User: The target is an HTH merR-type domain-containing protein from Lachnospiraceae.

Target sequence: MKIKDVEKQVGISKANIRFYEEEGLIHPARNQENNYREYSESDVEQLREIKKLRLIGIPVQEIKDIYENRLRLYRKHYLTD

Starting antibody Fv, with heavy (H:) and light (L:) chains each numbered sequentially: VH: QVQLVQSGAEVKKPGSSVKVSCKASGGTINMHIASWVRQAPGQGLEWMGWIISLLDMTNYAQKFQGRVIITADESSNTAYMELNSLKSEDTAVYYCAKIVTLRNGNDLKGETSAIAIWGQGTMVTVSS VL: DIVLTQTPLSLPVSLGDQASISCRSSQSLVDSNGNNRLHWYLQKPGQSPKLLIYKASNRFSGVPDRFSGSGSGTDFTLKISRVEAEDLGVYFCSQFSFSRPATFGAGTKLELK

Predicted starting complex, target first:
Amino acid sequence: MKIKDVEKQVGISKANIRFYEEEGLIHPARNQENNYREYSESDVEQLREIKKLRLIGIPVQEIKDIYENRLRLYRKHYLTD
Amino acid sequence: QVQLVQSGAEVKKPGSSVKVSCKASGGTINMHIASWVRQAPGQGLEWMGWIISLLDMTNYAQKFQGRVIITADESSNTAYMELNSLKSEDTAVYYCAKIVTLRNGNDLKGETSAIAIWGQGTMVTVSS
Amino acid sequence: DIVLTQTPLSLPVSLGDQASISCRSSQSLVDSNGNNRLHWYLQKPGQSPKLLIYKASNRFSGVPDRFSGSGSGTDFTLKISRVEAEDLGVYFCSQFSFSRPATFGAGTKLELK
Repeated sequence: MKIKDVEKQVGISKANIRFYEEEGLIHPARNQENNYREYSESDVEQLREIKKLRLIGIPVQEIKDIYENRLRLYRKHYLTD
Repeated sequence: QVQLVQSGAEVKKPGSSVKVSCKASGGTINMHIASWVRQAPGQGLEWMGWIISLLDMTNYAQKFQGRVIITADESSNTAYMELNSLKSEDTAVYYCAKIVTLRNGNDLKGETSAIAIWGQGTMVTVSS
Repeated sequence: DIVLTQTPLSLPVSLGDQASISCRSSQSLVDSNGNNRLHWYLQKPGQSPKLLIYKASNRFSGVPDRFSGSGSGTDFTLKISRVEAEDLGVYFCSQFSFSRPATFGAGTKLELK
């Protein structure tokens, strides 16, 4: 899915989608033939989640902190102590 | 006026559980992001955990992990804290608080979240 | 967990005095945007805590300008230029982030001599 399609489907501007990538909140792949960004279903779902967090007023830096904490908690459970 | 109103004081026996409610009232305030903090008599403040209800995401202080459950009901604008396996050391005033976004102007990089709006507190006494 | 050490633990004053309270953090509280994630609270007798200062130096809504905060990194100071009776109580510093457990200093009791 290309950035224009993600913008329409999720309701987030292209500028904000690029900003979230710059901040490390999403990691879209690059198309091998034309080097355009390609967004997976997981990227789209994460953008929907980011949109919800932004709507309730959470700063972008705090969204980064939340995801860092979530990943740390996941590693803890996966590694069984 | 935005207010957080907590349920009344409780007396509990060791080994039992307590569930404290916290309802936001006034304006368009919501409990999407809430925190719980306790204060034993004559002691300082101790953070228990937070909830982000839109994500069904909680984070608890290590001391309370496995005994505390923080939930929220968006339809009633109410957050809850349940503490299980109560001990006498759990005797304290329990505060709910709203985490708010604080900013200075339009600087998105200058925004921060802080524990800002506090309920009146709920005394929970654990005694035999 | 980040430890916040407040000094003094008790601060006797006369009304009209200047008061100064220190908070020292075991780790830097500066985030990647340069913000100091340190906040100050006042708990008056029989009341819940109230936010006074956020991000080390910003007064919260309705806080009088006799309150000021300063510092960066690990060393922070709250000052009251002229203590009034309604300023008496216990002052706490706190750090908050979604990435780690929140913590509070032990408190500084501002009380009359």

Model: All structures and effects on binding discussed here are computational predictions, not measurements.

User: Is L:p.Ser32Ile predicted to be bad news for binding?

Model: No, neither good nor bad, so the starting design remains the baseline. In CDR-L1, serine hydrogen-bonds to target Gln61, whereas isoleucine packs against it. Glutamine has both an amide and a short hydrocarbon stem, which may explain why either contact serves.

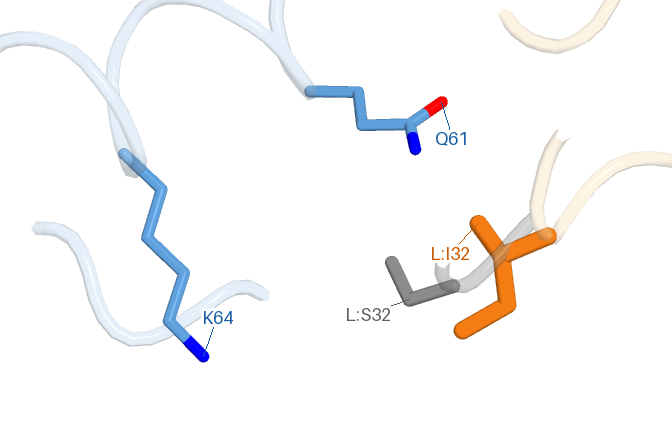
L:p.Ser32Ile near target Gln61 and Lys64, with the old side chain gray, the new one orange and the target blue. Each close-up shows one of several predicted models, with close polar atoms joined by dashes; the discussion ignores those that don't recur across predictions.

User: Can the mutant with H:p.Ile33Arg and L:p.Ser32Thr out-bind the baseline?

Model: No, it is predicted to tie. H:Ile33 in CDR-H1 rests on target Ile56 and Ile58; arginine keeps only Ile58, perhaps using its long stem. Threonine's hydroxyl preserves the hydrogen bond to target Gln61.

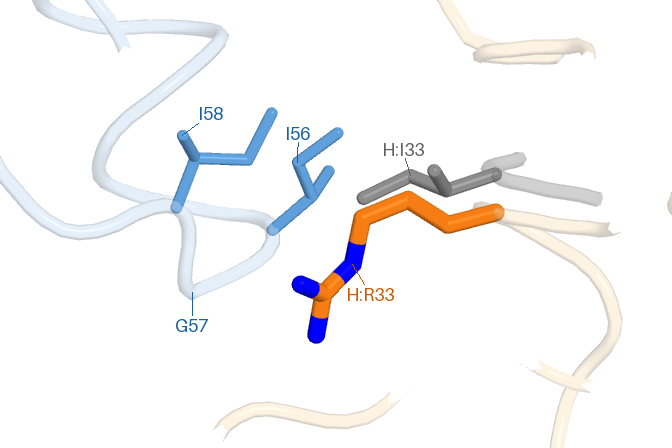
H:p.Ile33Arg beside target Ile56, Gly57 and Ile58.

User: Classify the predicted effect of L:p.Phe98Leu on affinity: enhancing, neutral or detrimental?

Model: Neutral. This CDR-L3 phenylalanine lies against target Glu62, Asp65 and Ile66, and its backbone hydrogen-bonds to Asn69. Leucine packs on Ile58, Glu62 and Ile66, with its backbone bonding to Glu62 instead. Although neighboring hydrogen bonds disappear, an aromatic ring seems dispensable.

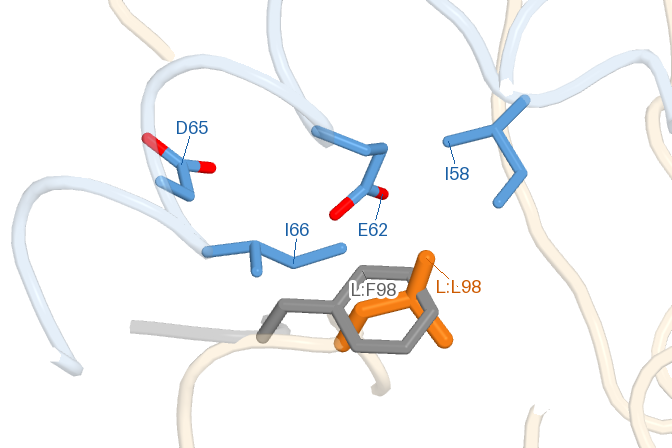
L:p.Phe98Leu among target Ile58, Glu62, Asp65 and Ile66.

User: Is H:p.Thr101Ser with L:p.Ser97Phe bad news for binding?

Model: No, the prediction is about even. In CDR-H3, H:Thr101 hydrogen-bonds to the backbone of target Gly57 and touches Pro59, whereas serine just rests against Gly57. In CDR-L3, L:Ser97 bonds to target Asp65, but phenylalanine finds no lasting partner. New packing elsewhere, including H:Ile52 on target Ile58, may compensate.

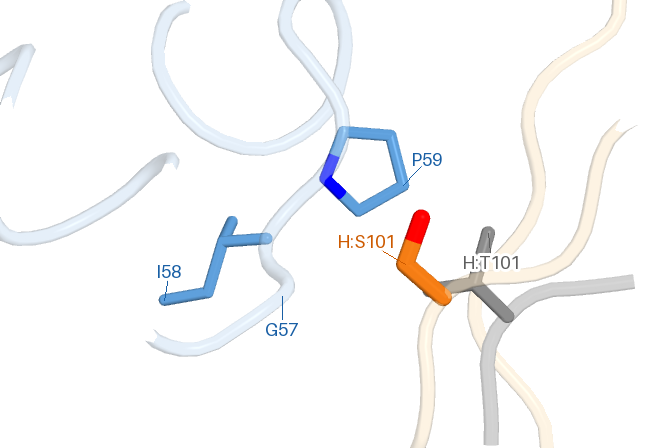
H:p.Thr101Ser beside target Gly57, Ile58 and Pro59.

User: Can H:p.Ile33Val with L:p.Phe98Leu beat the baseline?

Model: No, their predicted binding is similar. Valine is shorter than isoleucine but still reaches target Ile56 and Ile58, preserving the hydrophobic contact. L:Leu98 again gives up target Asp65 and Asn69 while reaching Ile58.

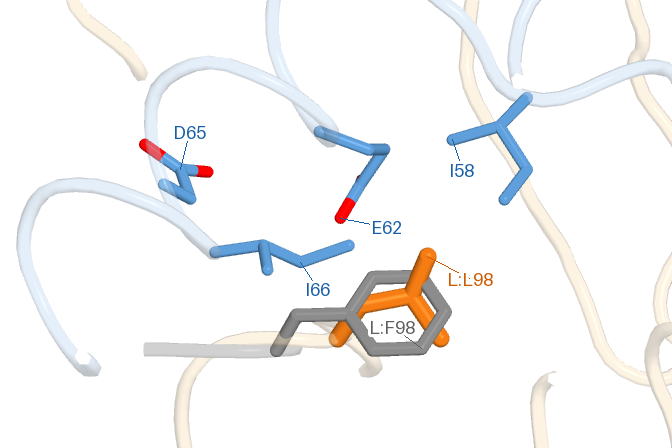
L:p.Phe98Leu with target Ile58, Glu62, Asp65 and Ile66.

User: How would you classify L:p.Phe98Arg?

Model: Neutral for predicted affinity. Arginine keeps phenylalanine's packing on target Glu62 and Ile66, loses Asp65 and Asn69, and adds a salt bridge to Glu62. This mixed acidic and hydrophobic surface apparently accommodates several kinds of sizable side chain.

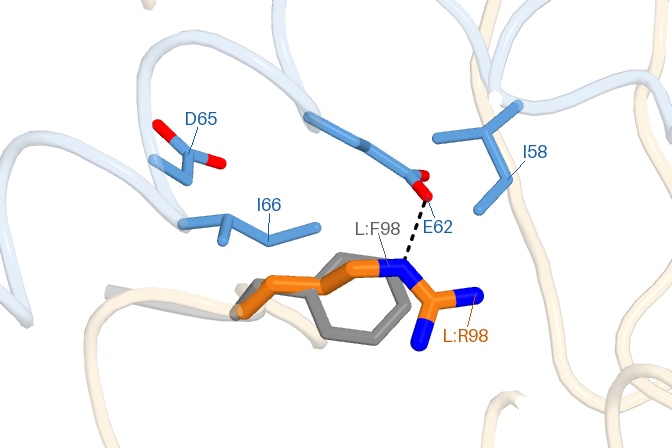
L:p.Phe98Arg near target Ile58, Glu62, Asp65 and Ile66.

User: Is H:p.Asn104Asp bad news?

Model: No, predicted binding hardly moves. Neither residue at this CDR-H3 position engages the target steadily, so the added negative charge probably has little to act on.

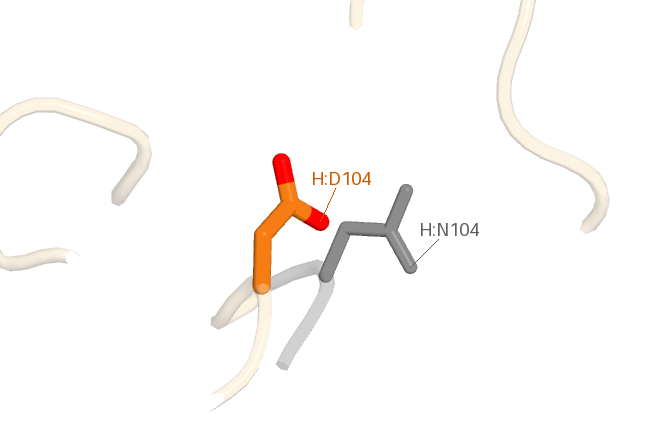
H:p.Asn104Asp, with no target residue close enough to show.

User: Can a mutant carrying H:p.Ile52Lys and H:p.Thr101Ile out-bind the baseline?

Model: No, it is predicted to fall short. In the baseline, H:Ile52 of CDR-H2 packs against target Ile66, and H:Thr101 meets Gly57 and Pro59. The mutant cannot be placed reliably, so its contacts are unknown. A charge against hydrophobic surface or crowding at the target loop could be responsible, but the replacements cannot be separated.

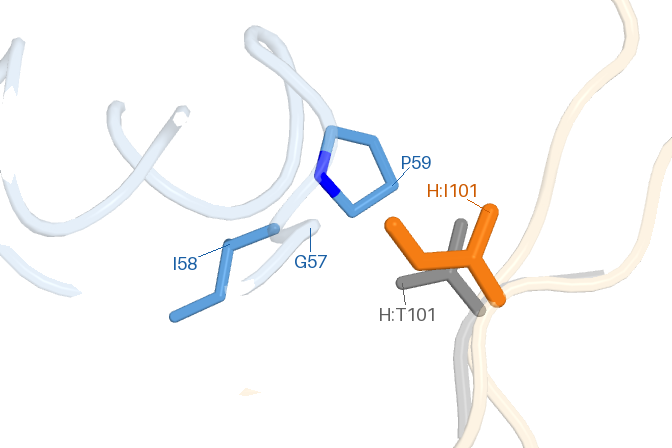
H:p.Thr101Ile overlaid on the earlier design's pose, beside target Gly57, Ile58 and Pro59.

User: Is H:p.Thr112Ile enhancing, neutral or detrimental?

Model: Enhancing, by prediction, and it becomes the baseline. Both side chains at this CDR-H3 position only graze target Pro59 and Glu62. Nearby, H:Ser113 gains a hydrogen bond to Glu62 and L:Arg37 packs against it, while L:Arg37 and L:Ser97 lose their bonds to target Asp65. The benefit may be indirect; the contacts do not clearly explain it.

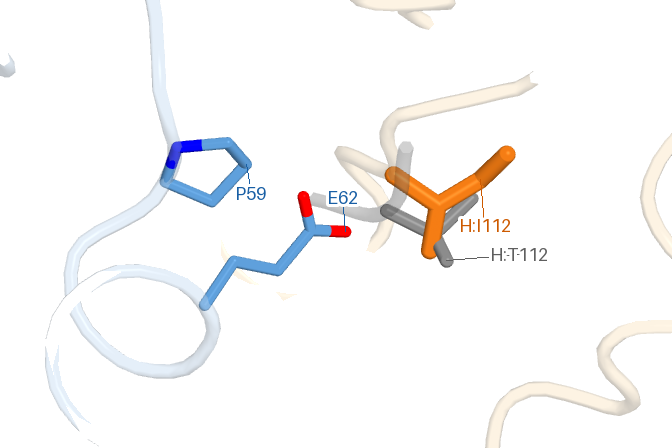
H:p.Thr112Ile near target Pro59 and Glu62.

User: Is H:p.Thr101Val bad news for binding?

Model: No, it is predicted to be good news, and the baseline now includes it alongside H:Ile112. Swapping threonine's hydroxyl for a methyl removes the hydrogen bond to target Gly57, and valine packs on Ile58 and Pro59. This largely nonpolar loop seems to suit a hydrophobic group of threonine's size.

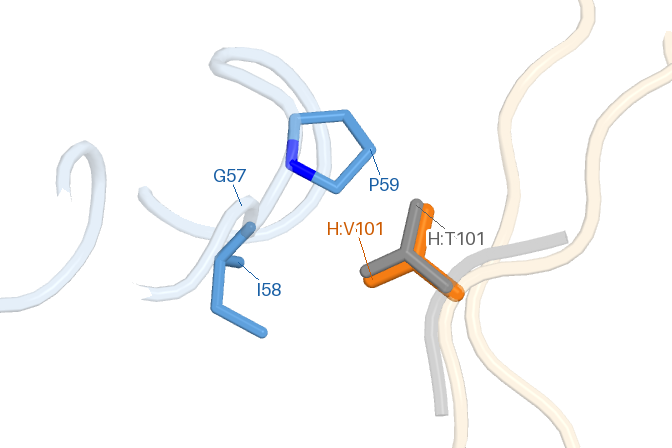
H:p.Thr101Val beside target Gly57, Ile58 and Pro59.

User: Can H:p.Ala34Ile with H:p.Leu108Arg outdo that baseline?

Model: Yes, in the predictions it can, and both are carried forward. Position H:34 in CDR-H1 has no steady target contact before or after. In CDR-H3, arginine replaces an unengaged leucine and approaches target Arg54, a pairing that should repel. Packing shifts elsewhere: H:Met31 reaches target Leu55, H:Ile52 moves from target Ile66 to Leu53, and H:Leu55 adds target Lys52. That rearrangement may explain the gain, but neither replacement can be credited alone.

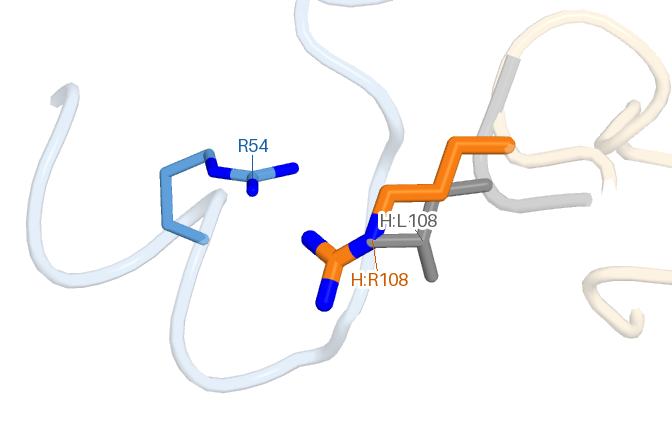
H:p.Leu108Arg near target Arg54.

User: Classify H:p.Leu54Gly together with L:p.Ser32Tyr.

Model: Detrimental to predicted affinity, so the baseline stands. H:Leu54 in CDR-H2 covers target Lys52 and Ile56, and glycine has no side chain to do so. Tyrosine exchanges the hydrogen bond to target Gln61 for packing. Since isoleucine made that exchange harmlessly, losing leucine is the likelier cause, though tyrosine's bulk could contribute.

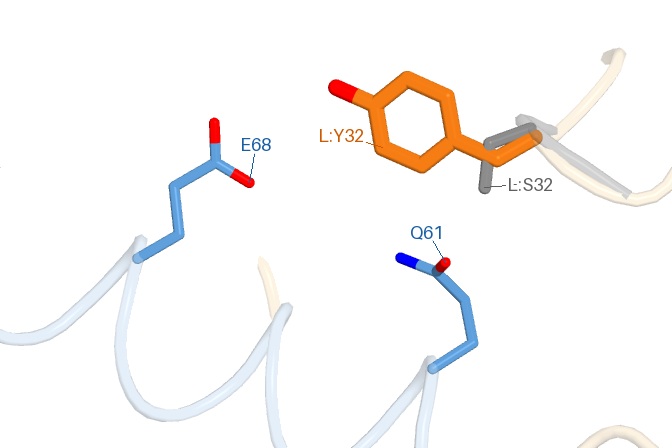
L:p.Ser32Tyr near target Gln61 and Glu68.

User: Is H:p.Val101Glu with H:p.Ser113Tyr bad news?

Model: Yes, very bad news for predicted binding, and neither is kept. In the baseline's CDR-H3, H:Val101 rests on target Pro59, and H:Ser113 hydrogen-bonds to Glu62 through both backbone and side chain. The mutant has no trustworthy placement. Glutamate may suit the nonpolar loop poorly, and tyrosine may not fit serine's space; either or both could matter.

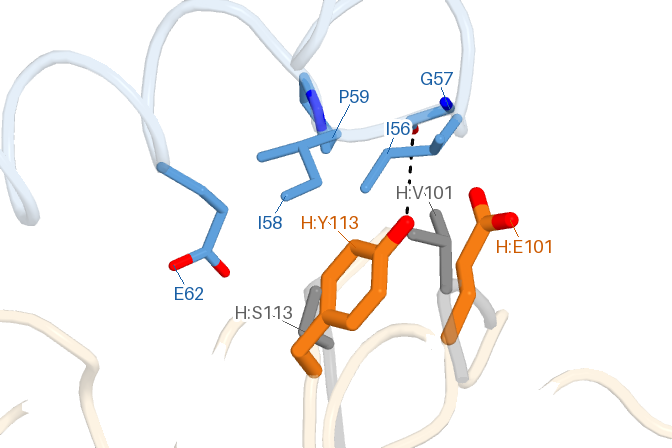
H:p.Ser113Tyr and H:p.Val101Glu overlaid near target Ile56, Gly57, Ile58, Pro59 and Glu62.

User: Can the H:p.Leu55Lys mutant out-bind the baseline?

Model: No, it is predicted to fall short and is dropped. This CDR-H2 leucine packs against target Glu49, Lys52 and Leu53. Lysine keeps Glu49 and Lys52 but loses Leu53, and brings its positive charge close to that of Lys52. Repulsion and lost hydrophobic packing probably outweigh any attraction to Glu49.

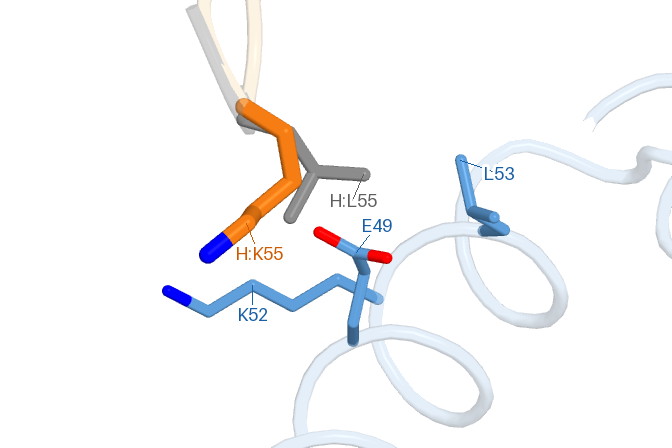
H:p.Leu55Lys beside target Glu49, Lys52 and Leu53.

User: Which class fits H:p.Ile33Gly with L:p.Ser97Lys?

Model: Strongly detrimental in the predictions, so the baseline is unchanged. Glycine abandons target Ile56 and Ile58, and H:Met31, H:Ile52 and H:Leu55 also lose packing. Lysine forms a salt bridge to target Asp65, which serine now only brushes, yet this does not rescue the mutant. Mutants with valine or arginine at H:33 kept Ile58 and tied, so the missing side chain is the likelier problem, though it is not tested alone.

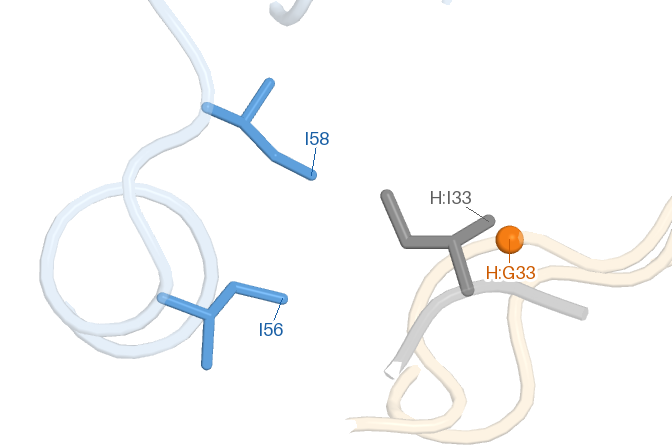
H:p.Ile33Gly beside target Ile56 and Ile58.

User: Is H:p.Lys109Asp bad news for binding?

Model: No, it is predicted to be neither good nor bad, and the baseline stays. Neither side chain at this CDR-H3 position holds a contact with the target, which probably explains why reversing the charge matters so little.

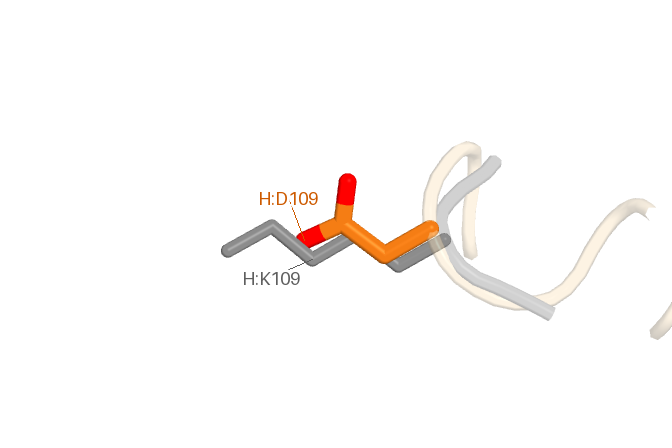
H:p.Lys109Asp, with no target residue near enough to draw.

User: Which design is best overall?

Model: The one combining H:p.Thr112Ile, H:p.Thr101Val, H:p.Ala34Ile and H:p.Leu108Arg. It is predicted to bind far better than the start, with a confidently modelled interface.

Its sequence: VH: QVQLVQSGAEVKKPGSSVKVSCKASGGTINMHIISWVRQAPGQGLEWMGWIISLLDMTNYAQKFQGRVIITADESSNTAYMELNSLKSEDTAVYYCAKIVVLRNGNDRKGEISAIAIWGQGTMVTVSS VL: DIVLTQTPLSLPVSLGDQASISCRSSQSLVDSNGNNRLHWYLQKPGQSPKLLIYKASNRFSGVPDRFSGSGSGTDFTLKISRVEAEDLGVYFCSQFSFSRPATFGAGTKLELK

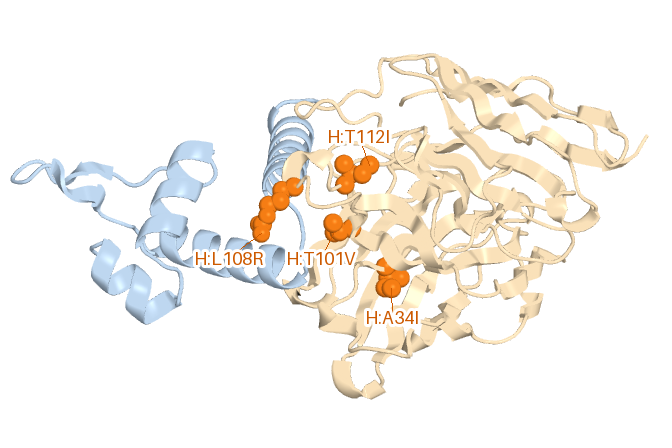
The whole final complex, with the target pale blue, the binder pale orange and side chains that differ from the start as orange spheres.

User: What does this target want from a binder?

Model: The predictions favor hydrophobic coverage of the target from Lys52 to Pro59, where a helix runs into a loop. H:Ile33 covers Ile56 and Ile58, H:Leu54 and H:Leu55 lie along the helix with H:Met31 and H:Ile52, and a compact nonpolar valine at H:101 meets Pro59. Isoleucine is favored at H:112 despite little direct contact, and H:Ile34 and H:Arg108 are supported only as a pair.

On the next target helix, Glu62 takes hydrogen bonds from the small, polar H:Ser113 and a salt bridge from L:Arg37. L:98 accepts phenylalanine, leucine or arginine, and L:32 accepts serine, threonine or isoleucine. Charge changes at H:104 and H:109 make little predicted difference.

The predictions argue against lysine at H:55, beside target Lys52. With less certainty, because these come from paired replacements, they also disfavor glycine at H:33 or H:54, charge at H:52 or H:101, and bulk at H:113. An added salt bridge is no guarantee of better predicted binding, particularly when hydrophobic packing is lost.